This site poses two chemical problems at once. On one side, a helix lined with arginines presents positive charge to the solvent. Beside it, a loop and a short strand offer nonpolar surface mixed with backbone groups that can form hydrogen bonds. A binder has to suit both.

The target is a pyridoxamine 5'-phosphate oxidase family protein from Candidatus Saccharibacteria, or possibly one domain of it: MNNFNSVRVGCLATTNADGSPRATPLHFALTDTQLVWLSSETAVHSQNISRDPRVSFTMWKSPTIALRIDGTARVASGDEARALTRAFREKLGNSPKLPGAFVYAVDRVK

The starting design is a helical minibinder of 66 residues: MPYTKKEIAELLFKLQEADSDEEERRIKNKLKDAGVTREDAVEAIRKVRPDINAERYVKQALGPDN

Predicted complex (target, then binder):
């Protein structure tokens, strides 16, 4: 089973206000139970999530080695937000720093 | 209050990015020992980053209010 630790960017699908789709490439991290990314609250995909939190996220190594995570995105808080930020930085490093970014999560376990 | 609004905001940004339980605890203790309230934190974020929702950011950094 391939893991996706070496894959740094995936594609987030969100829904625009008019119902049309939006695909946004994002750096991401995975924990055992969550998908995480950091973004500005004012980014279009963040505004879309505020309106309609349903998302799909695809990451891939090749056309035939891919993973899709469907769910609802939310802003994490408290201890969870710090743990997810730590996972993100462990994978992706500290540069660039984005003071004031929000921590978005999608739960992977039902 | 020993901290300016800028310093309070910087502590909140560092708290969110803390890379260990020890660093997290150190920053939380600094805020607690200085008497920084949730309202102080919100006002600090508002001043330093007027472009973001300060209440939401403070909820992320400190957790839900009681």
């Amino acid at each position: 089973m391939n893991n996706f630790n070496s894959v740094r960017v995936g594609c987030l699908a969100t829904t625009n206000a008019d119902g049309s789709p939006r695909a946004t490439p994002l750096h991401f991290a995975l924990t055992d139970t969550q998908l995480v990314w950091l973004s500005s609250e004012t980014a279009v995909h963040s505004q879309n999530i505020s309106r309609d939190p349903r998302v799909s996220f695809t990451m891939w190594k090749s056309p035939t080695i891919a993973l899709r995570i469907d769910g609802t995105a939310r802003v994490a808080s408290g201890d969870e937000a710090r743990a997810l930020t730590r996972a993100f930085r462990e994978k992706l490093g500290n540069s660039p720093k984005l003071p004031g970014a929000f921590v978005y999560a999608v739960d992977r376990v039902k | 209050m020993p901290y300016t609004k800028k310093e309070i905001a910087e502590l909140l940004f560092k708290l969110q990015e803390a890379d260990s339980d020890e660093e997290e605890r150190r920053i939380k203790n600094k805020l607690k020992d200085a008497g920084v309230t949730r309202e102080d934190a919100v006002e600090a974020i508002r001043k330093v980053r007027p472009d973001i929702n300060a209440e939401r950011y403070v909820k992320q950094a400190l957790g839900p209010d009681n």

All structures and changes in binding described here are computed, and none is measured. Each design is built from, and compared with, the best so far, called the working design. Mutations are always in the binder, and target residues are marked as such.

The first design combines two loop mutations, D19->R and D51->T, at residues that only graze target R86 and T42, respectively. Predicted binding is about the same, and neither is kept. R19 lies against target R89 and hydrogen-bonds to target N94, while T51 stays peripheral. Binder R49 loses its bond to the target P99 backbone, so gains and losses may cancel.

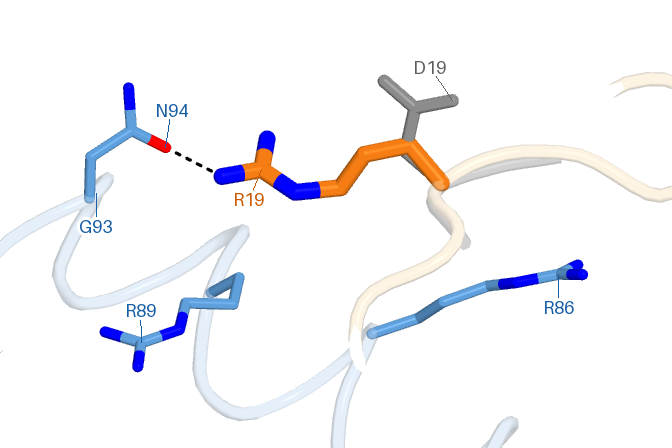
D19->R near target R86, R89 and N94, with the old side chain gray, the new one orange and target residues blue. Throughout, dashed lines are the polar contacts of just the one model drawn; a bond that most other predictions lack is treated as absent in the text.

D21->Q removes the charge from a helix 2 residue that forms a salt bridge with target R86. This design is predicted to bind worse. Q21 finds no lasting partner, and the backbone bond from binder A18 to the same arginine disappears. The aspartate probably holds this edge of the interface in place.

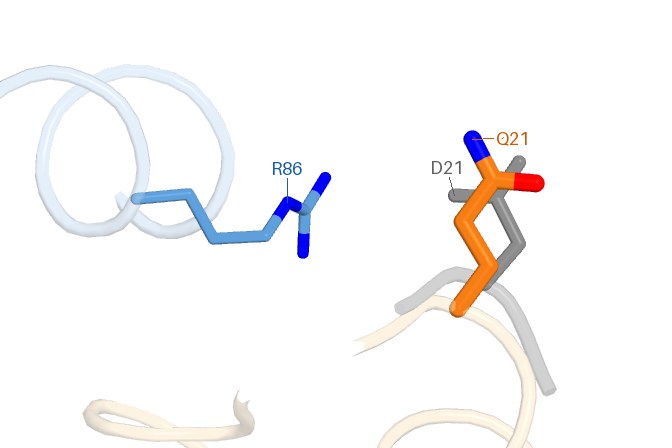
D21->Q beside target R86.

Also in helix 2, K28->Y replaces a lysine that pairs with target D79 but sits near the like charge of target R82. The prediction is for worse binding. Y28 makes no stable contact, suggesting that a bulky ring has little to offer between these charged residues.

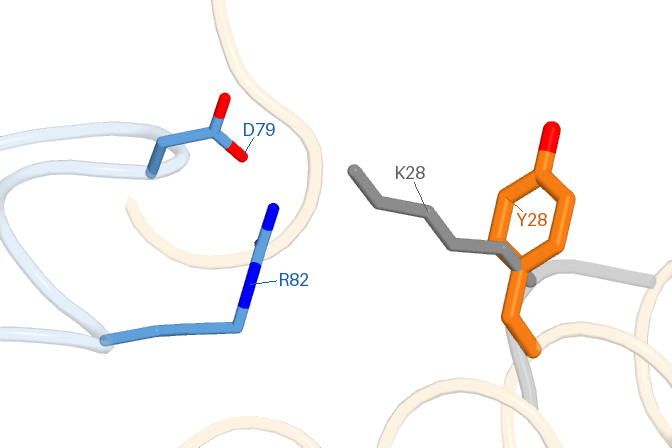
K28->Y with target D79 and R82.

D21->K reverses the charge facing target R86. It comes with R56->P in helix 4, where the arginine bridges to target E41 and rests on target F102. The pair is predicted to bind far worse, and the binder has no reliable placement. Charge repulsion and a proline-disrupted helix are both plausible causes.

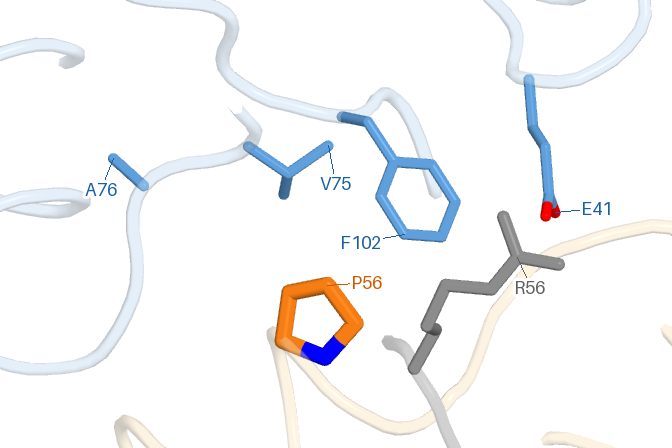
R56->P, with the variant laid onto the earlier design's pose, near target E41, V75, A76 and F102.

R49->E alters a loop residue that hydrogen-bonds to the backbone of target P99. Modelled binding is far worse, with no clear docking position. Arginine can donate a hydrogen bond to a proline's backbone carbonyl, whereas glutamate cannot and may be repelled by it.

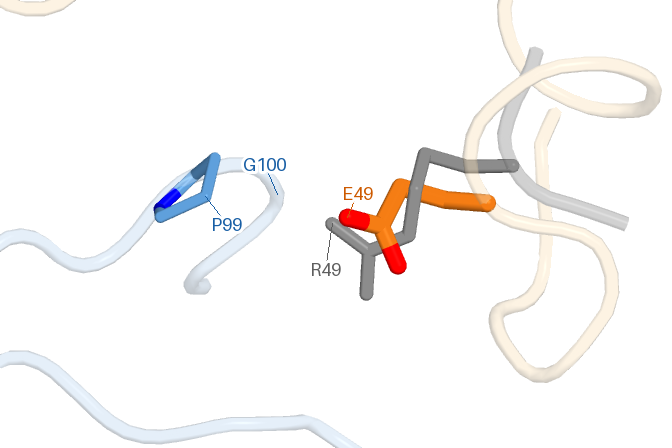
R49->E near target P99 and G100.

In helix 1, E17->Y gives up a salt bridge to target R89. The design is predicted to bind better and becomes the working design. Y17 packs against target L38, T85, R89, K97 and L98, and hydrogen-bonds to the L98 backbone. Neighboring binder Q16 trades its bonds to target A81 and T85 for one to the A101 backbone. A ring nestled among leucines and the aliphatic stems of charged residues seems worth more than the ion pair.

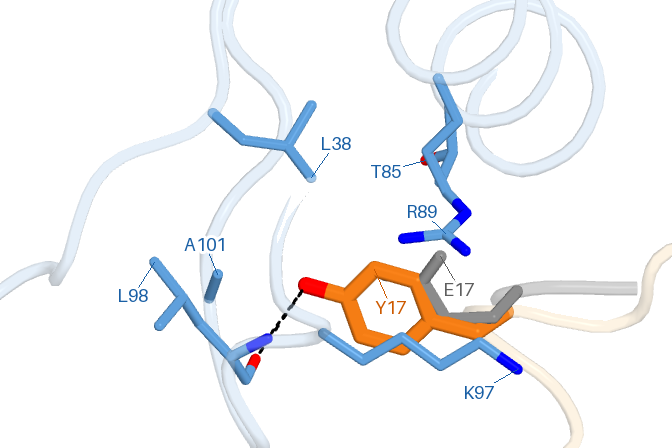
E17->Y among target L38, T85, R89, K97, L98 and A101.

F13->Q takes away the helix 1 ring that covers target P99 and G100, while D21->E lengthens the acid paired with target R86. Together they are predicted to bind far worse, and the model cannot settle on a pose. Lost nonpolar packing is a likely cause, though the longer acid may contribute.

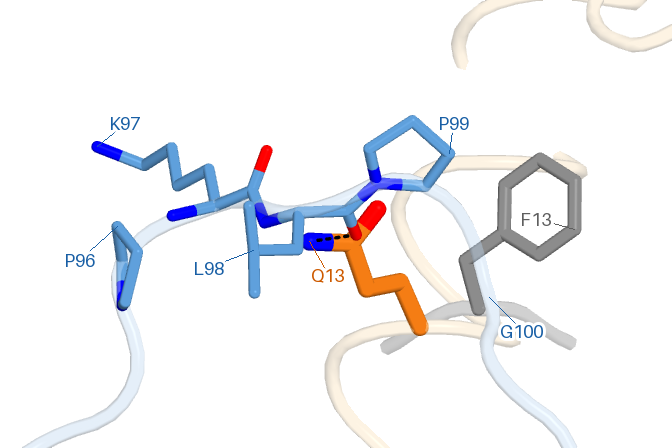
F13->Q beside the target loop from P96 to G100.

A61->I enlarges a helix 4 residue whose backbone hydrogen-bonds to target R82. Predicted binding is far worse. That bond survives and binder D19 even gains a salt bridge to target R89, so the contacts do not explain the loss. A bulky, branched side chain may fit the helix poorly.

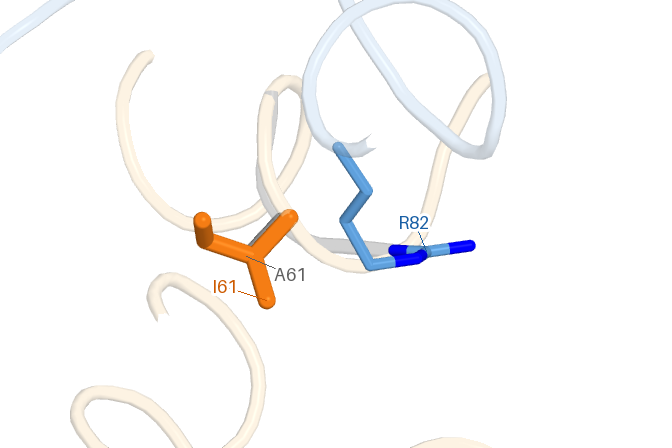
A61->I next to target R82.

The loop residue I52 rests on target F102, and I52->F makes it aromatic. The computed result is far worse binding. F52 still meets target F102, but binder Y17 loses its contact with target L38 and its bond to the L98 backbone. The larger ring may shift the binder enough to loosen the tyrosine.

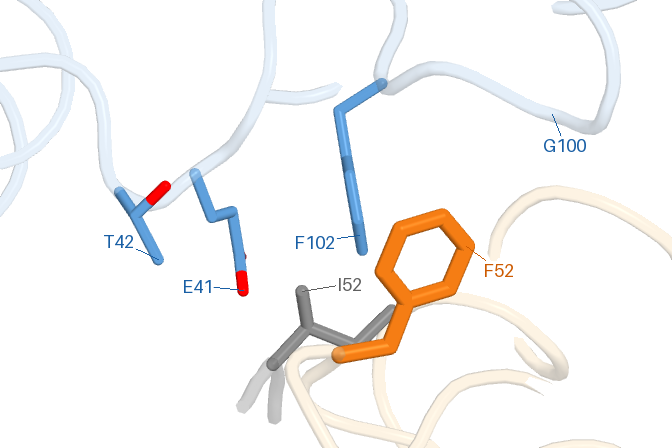
I52->F with target E41, T42, G100 and F102.

R56->F replaces the arginine that, in the working design, bridges to target E41, hydrogen-bonds to target S50 and lies on target F102. It is predicted to bind worse. Only the F102 contact remains, and a rigid nonpolar ring may be a poor match for this partly polar spot.

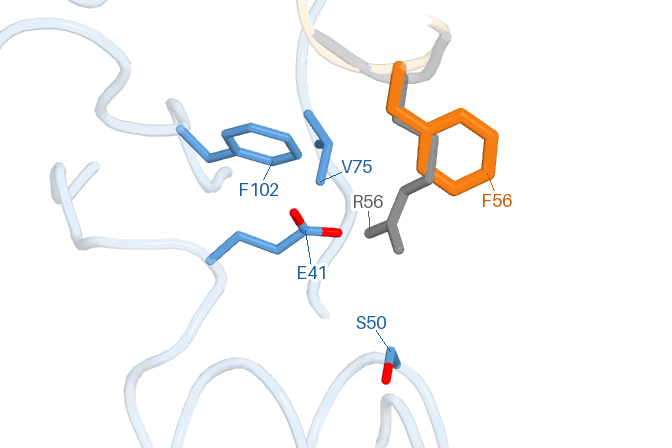
R56->F near target E41, S50, V75 and F102.

R56->K changes the same arginine, with the same three partners, while keeping the charge. Binding is predicted to be better, and the lysine joins the working design. Like phenylalanine, it retains only the contact with target F102, so the salt bridge appears dispensable and contacts alone cannot account for the difference. A flexible stem with a charged tip may simply sit more comfortably here.

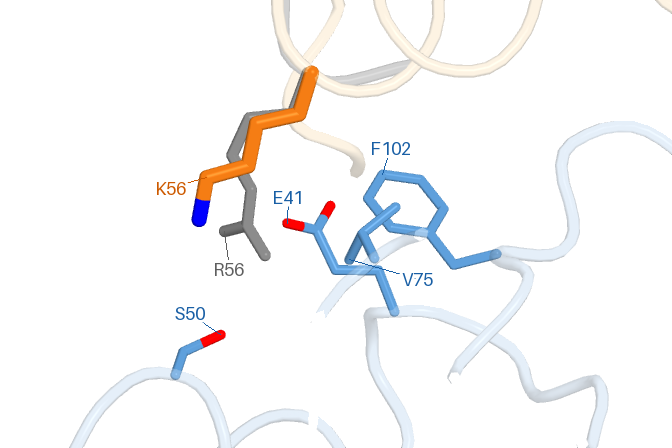
R56->K near target E41, S50, V75 and F102.

V42->I adds a carbon to a helix 3 residue that has no regular contact with the target. Predicted binding is essentially unchanged, and valine stays. The isoleucine also remains clear of the interface.

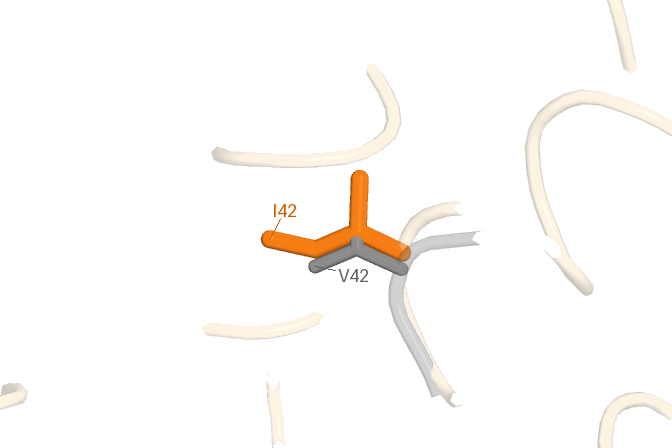
V42->I, with no target residue close enough to be drawn.

L15->V shortens a helix 1 side chain that leans on target R82. This design is predicted to bind far worse. V15 still touches the arginine, but binder K28 loses its bridge to target D79. That seems too little to explain the drop, and valine's shorter reach and weaker preference for helices may also matter.

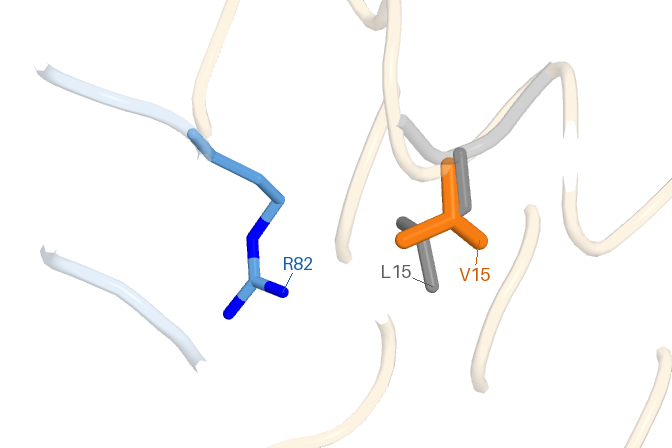
L15->V against target R82.

K28->Q neutralizes the lysine between target D79 and R82. The prediction hardly moves, and lysine is retained. Q28 just brushes target R82, and binder I52 slips off target F102. Glutamine gives up the salt bridge as tyrosine did, so tyrosine's penalty may owe more to its bulk, although the two are tested in different backgrounds.

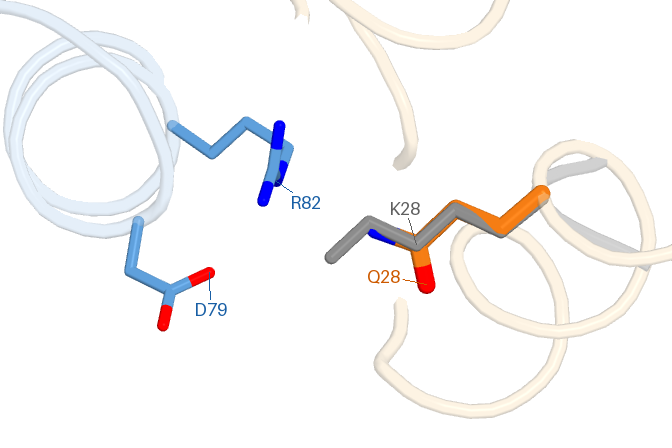
K28->Q with target D79 and R82.

F13->Y adds a hydroxyl to the ring over target P99 and G100, and Q60->N shortens a helix 4 residue with many partners. Q60 packs against target V75, F102 and V103, bonds to the A101 and V103 backbones, and makes a main-chain bond with target G78. The design is predicted to bind far worse and has no dependable pose. Asparagine may fall short of this network, but the added hydroxyl could also be responsible.

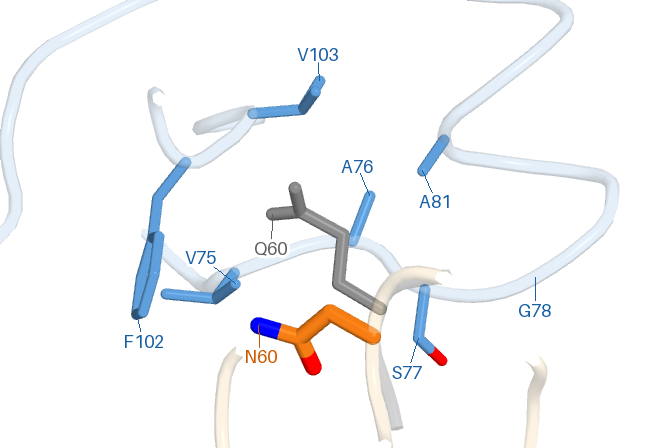
Q60->N among target V75 to G78, A81, F102 and V103.

Y17->F removes the hydroxyl from the ring that sits among target L38, T85, R89, K97 and L98 and bonds to the L98 backbone. Modelled binding is worse. F17 keeps all those packing partners but lacks the hydrogen bond, and binder I52 leaves target F102. This suggests that tyrosine's hydroxyl contributes along with its ring.

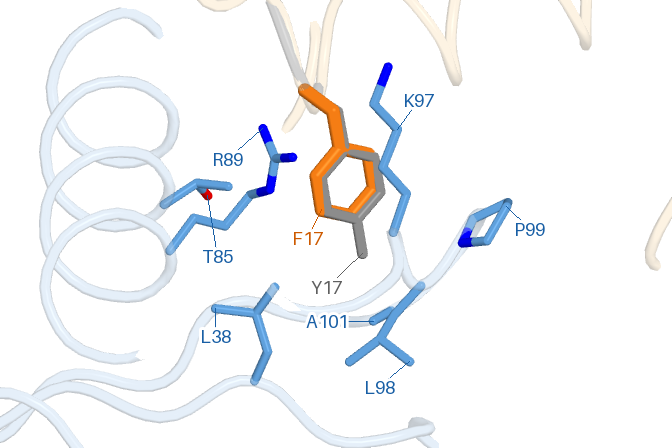
Y17->F with target L38, T85, R89, K97 and L98.

Y57->R replaces a helix 4 ring lying on target G100 and F102. Far worse binding is predicted, with no trustworthy placement of the binder. A flexible, charged side chain probably cannot cover the flat surface of a glycine and the adjacent aromatic as well.

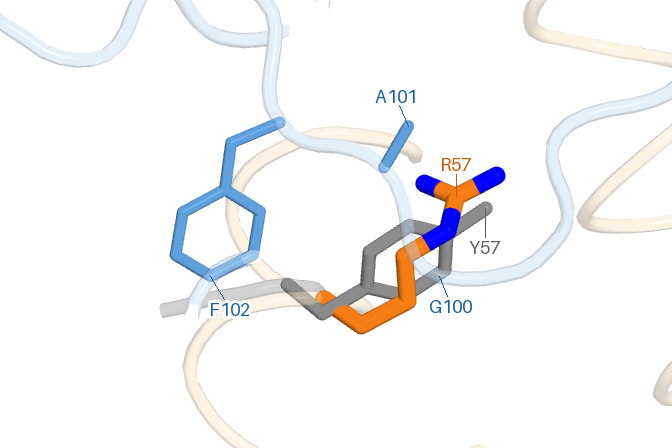
Y57->R over target G100, A101 and F102.

E24->A trims a helix 2 glutamate that packs against target R82 and bridges to both R82 and R86, close to the like charge of target D79. With it comes N53->S, at a loop residue whose backbone bonds to target E41. The pair is predicted to bind better, and both enter the working design. A24 only skims target R82, while S53 keeps the backbone bond and adds another hydrogen bond to target E41. The gain could come from that bond, from relieved repulsion with target D79, or from both.

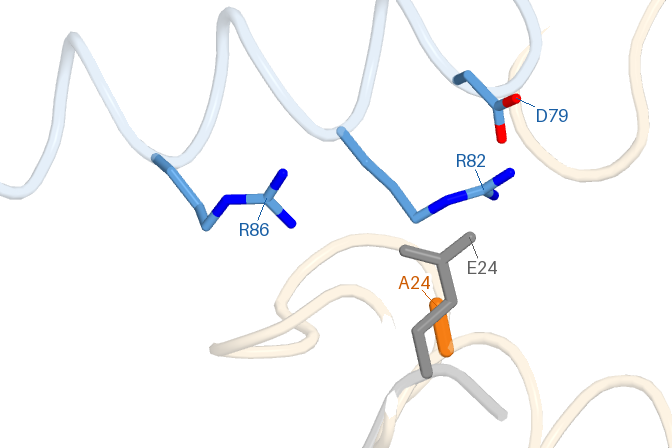
E24->A near target D79, R82 and R86.

K59->V changes a helix 4 residue that sits just within reach of target S77 and G78. Predicted binding stays about level, so the mutation is not kept. Valine is equally marginal to the interface.

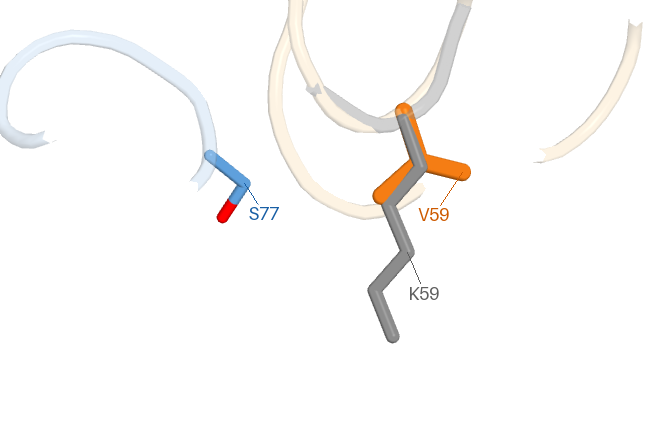
K59->V beside target S77.

The best design overall carries E17->Y, E24->A, N53->S and R56->K. It is predicted to bind far better than the start, with a confidently modelled interface: MPYTKKEIAELLFKLQYADSDEEARRIKNKLKDAGVTREDAVEAIRKVRPDISAEKYVKQALGPDN

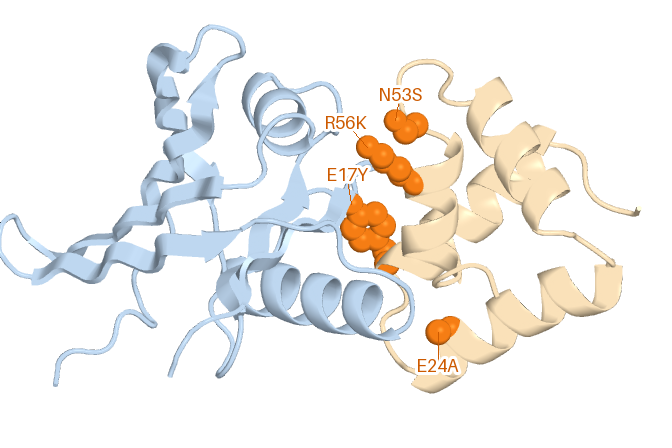
The final complex, with the target pale blue, the binder pale orange and the side chains that differ from the start as orange spheres.

The predictions favor a binder that covers the target's loop and strand from K97 to V103 and bonds to their backbone. Position 17 does best with tyrosine, which supplies both a ring and a bond to target L98. Binder R49 serves as a donor to target P99, Y57 covers target G100 and F102, and isoleucine at 52 and lysine at 56 pack against F102. F13 and Q60 also look central, though each is changed only alongside another mutation.

Along the target's arginine-rich helix, the predictions favor aspartate at binder position 21 for R86, and leucine at 15 and alanine at 61 beside R82. Position 28 accepts lysine or glutamine, and alanine at 24 is favored together with serine at 53. They disfavor rings at 28, 52 and 56, branched replacements at 15 and 61, an acid at 49 and arginine at 57. Salt bridges are a poor guide on their own, since every predicted improvement gives up at least one.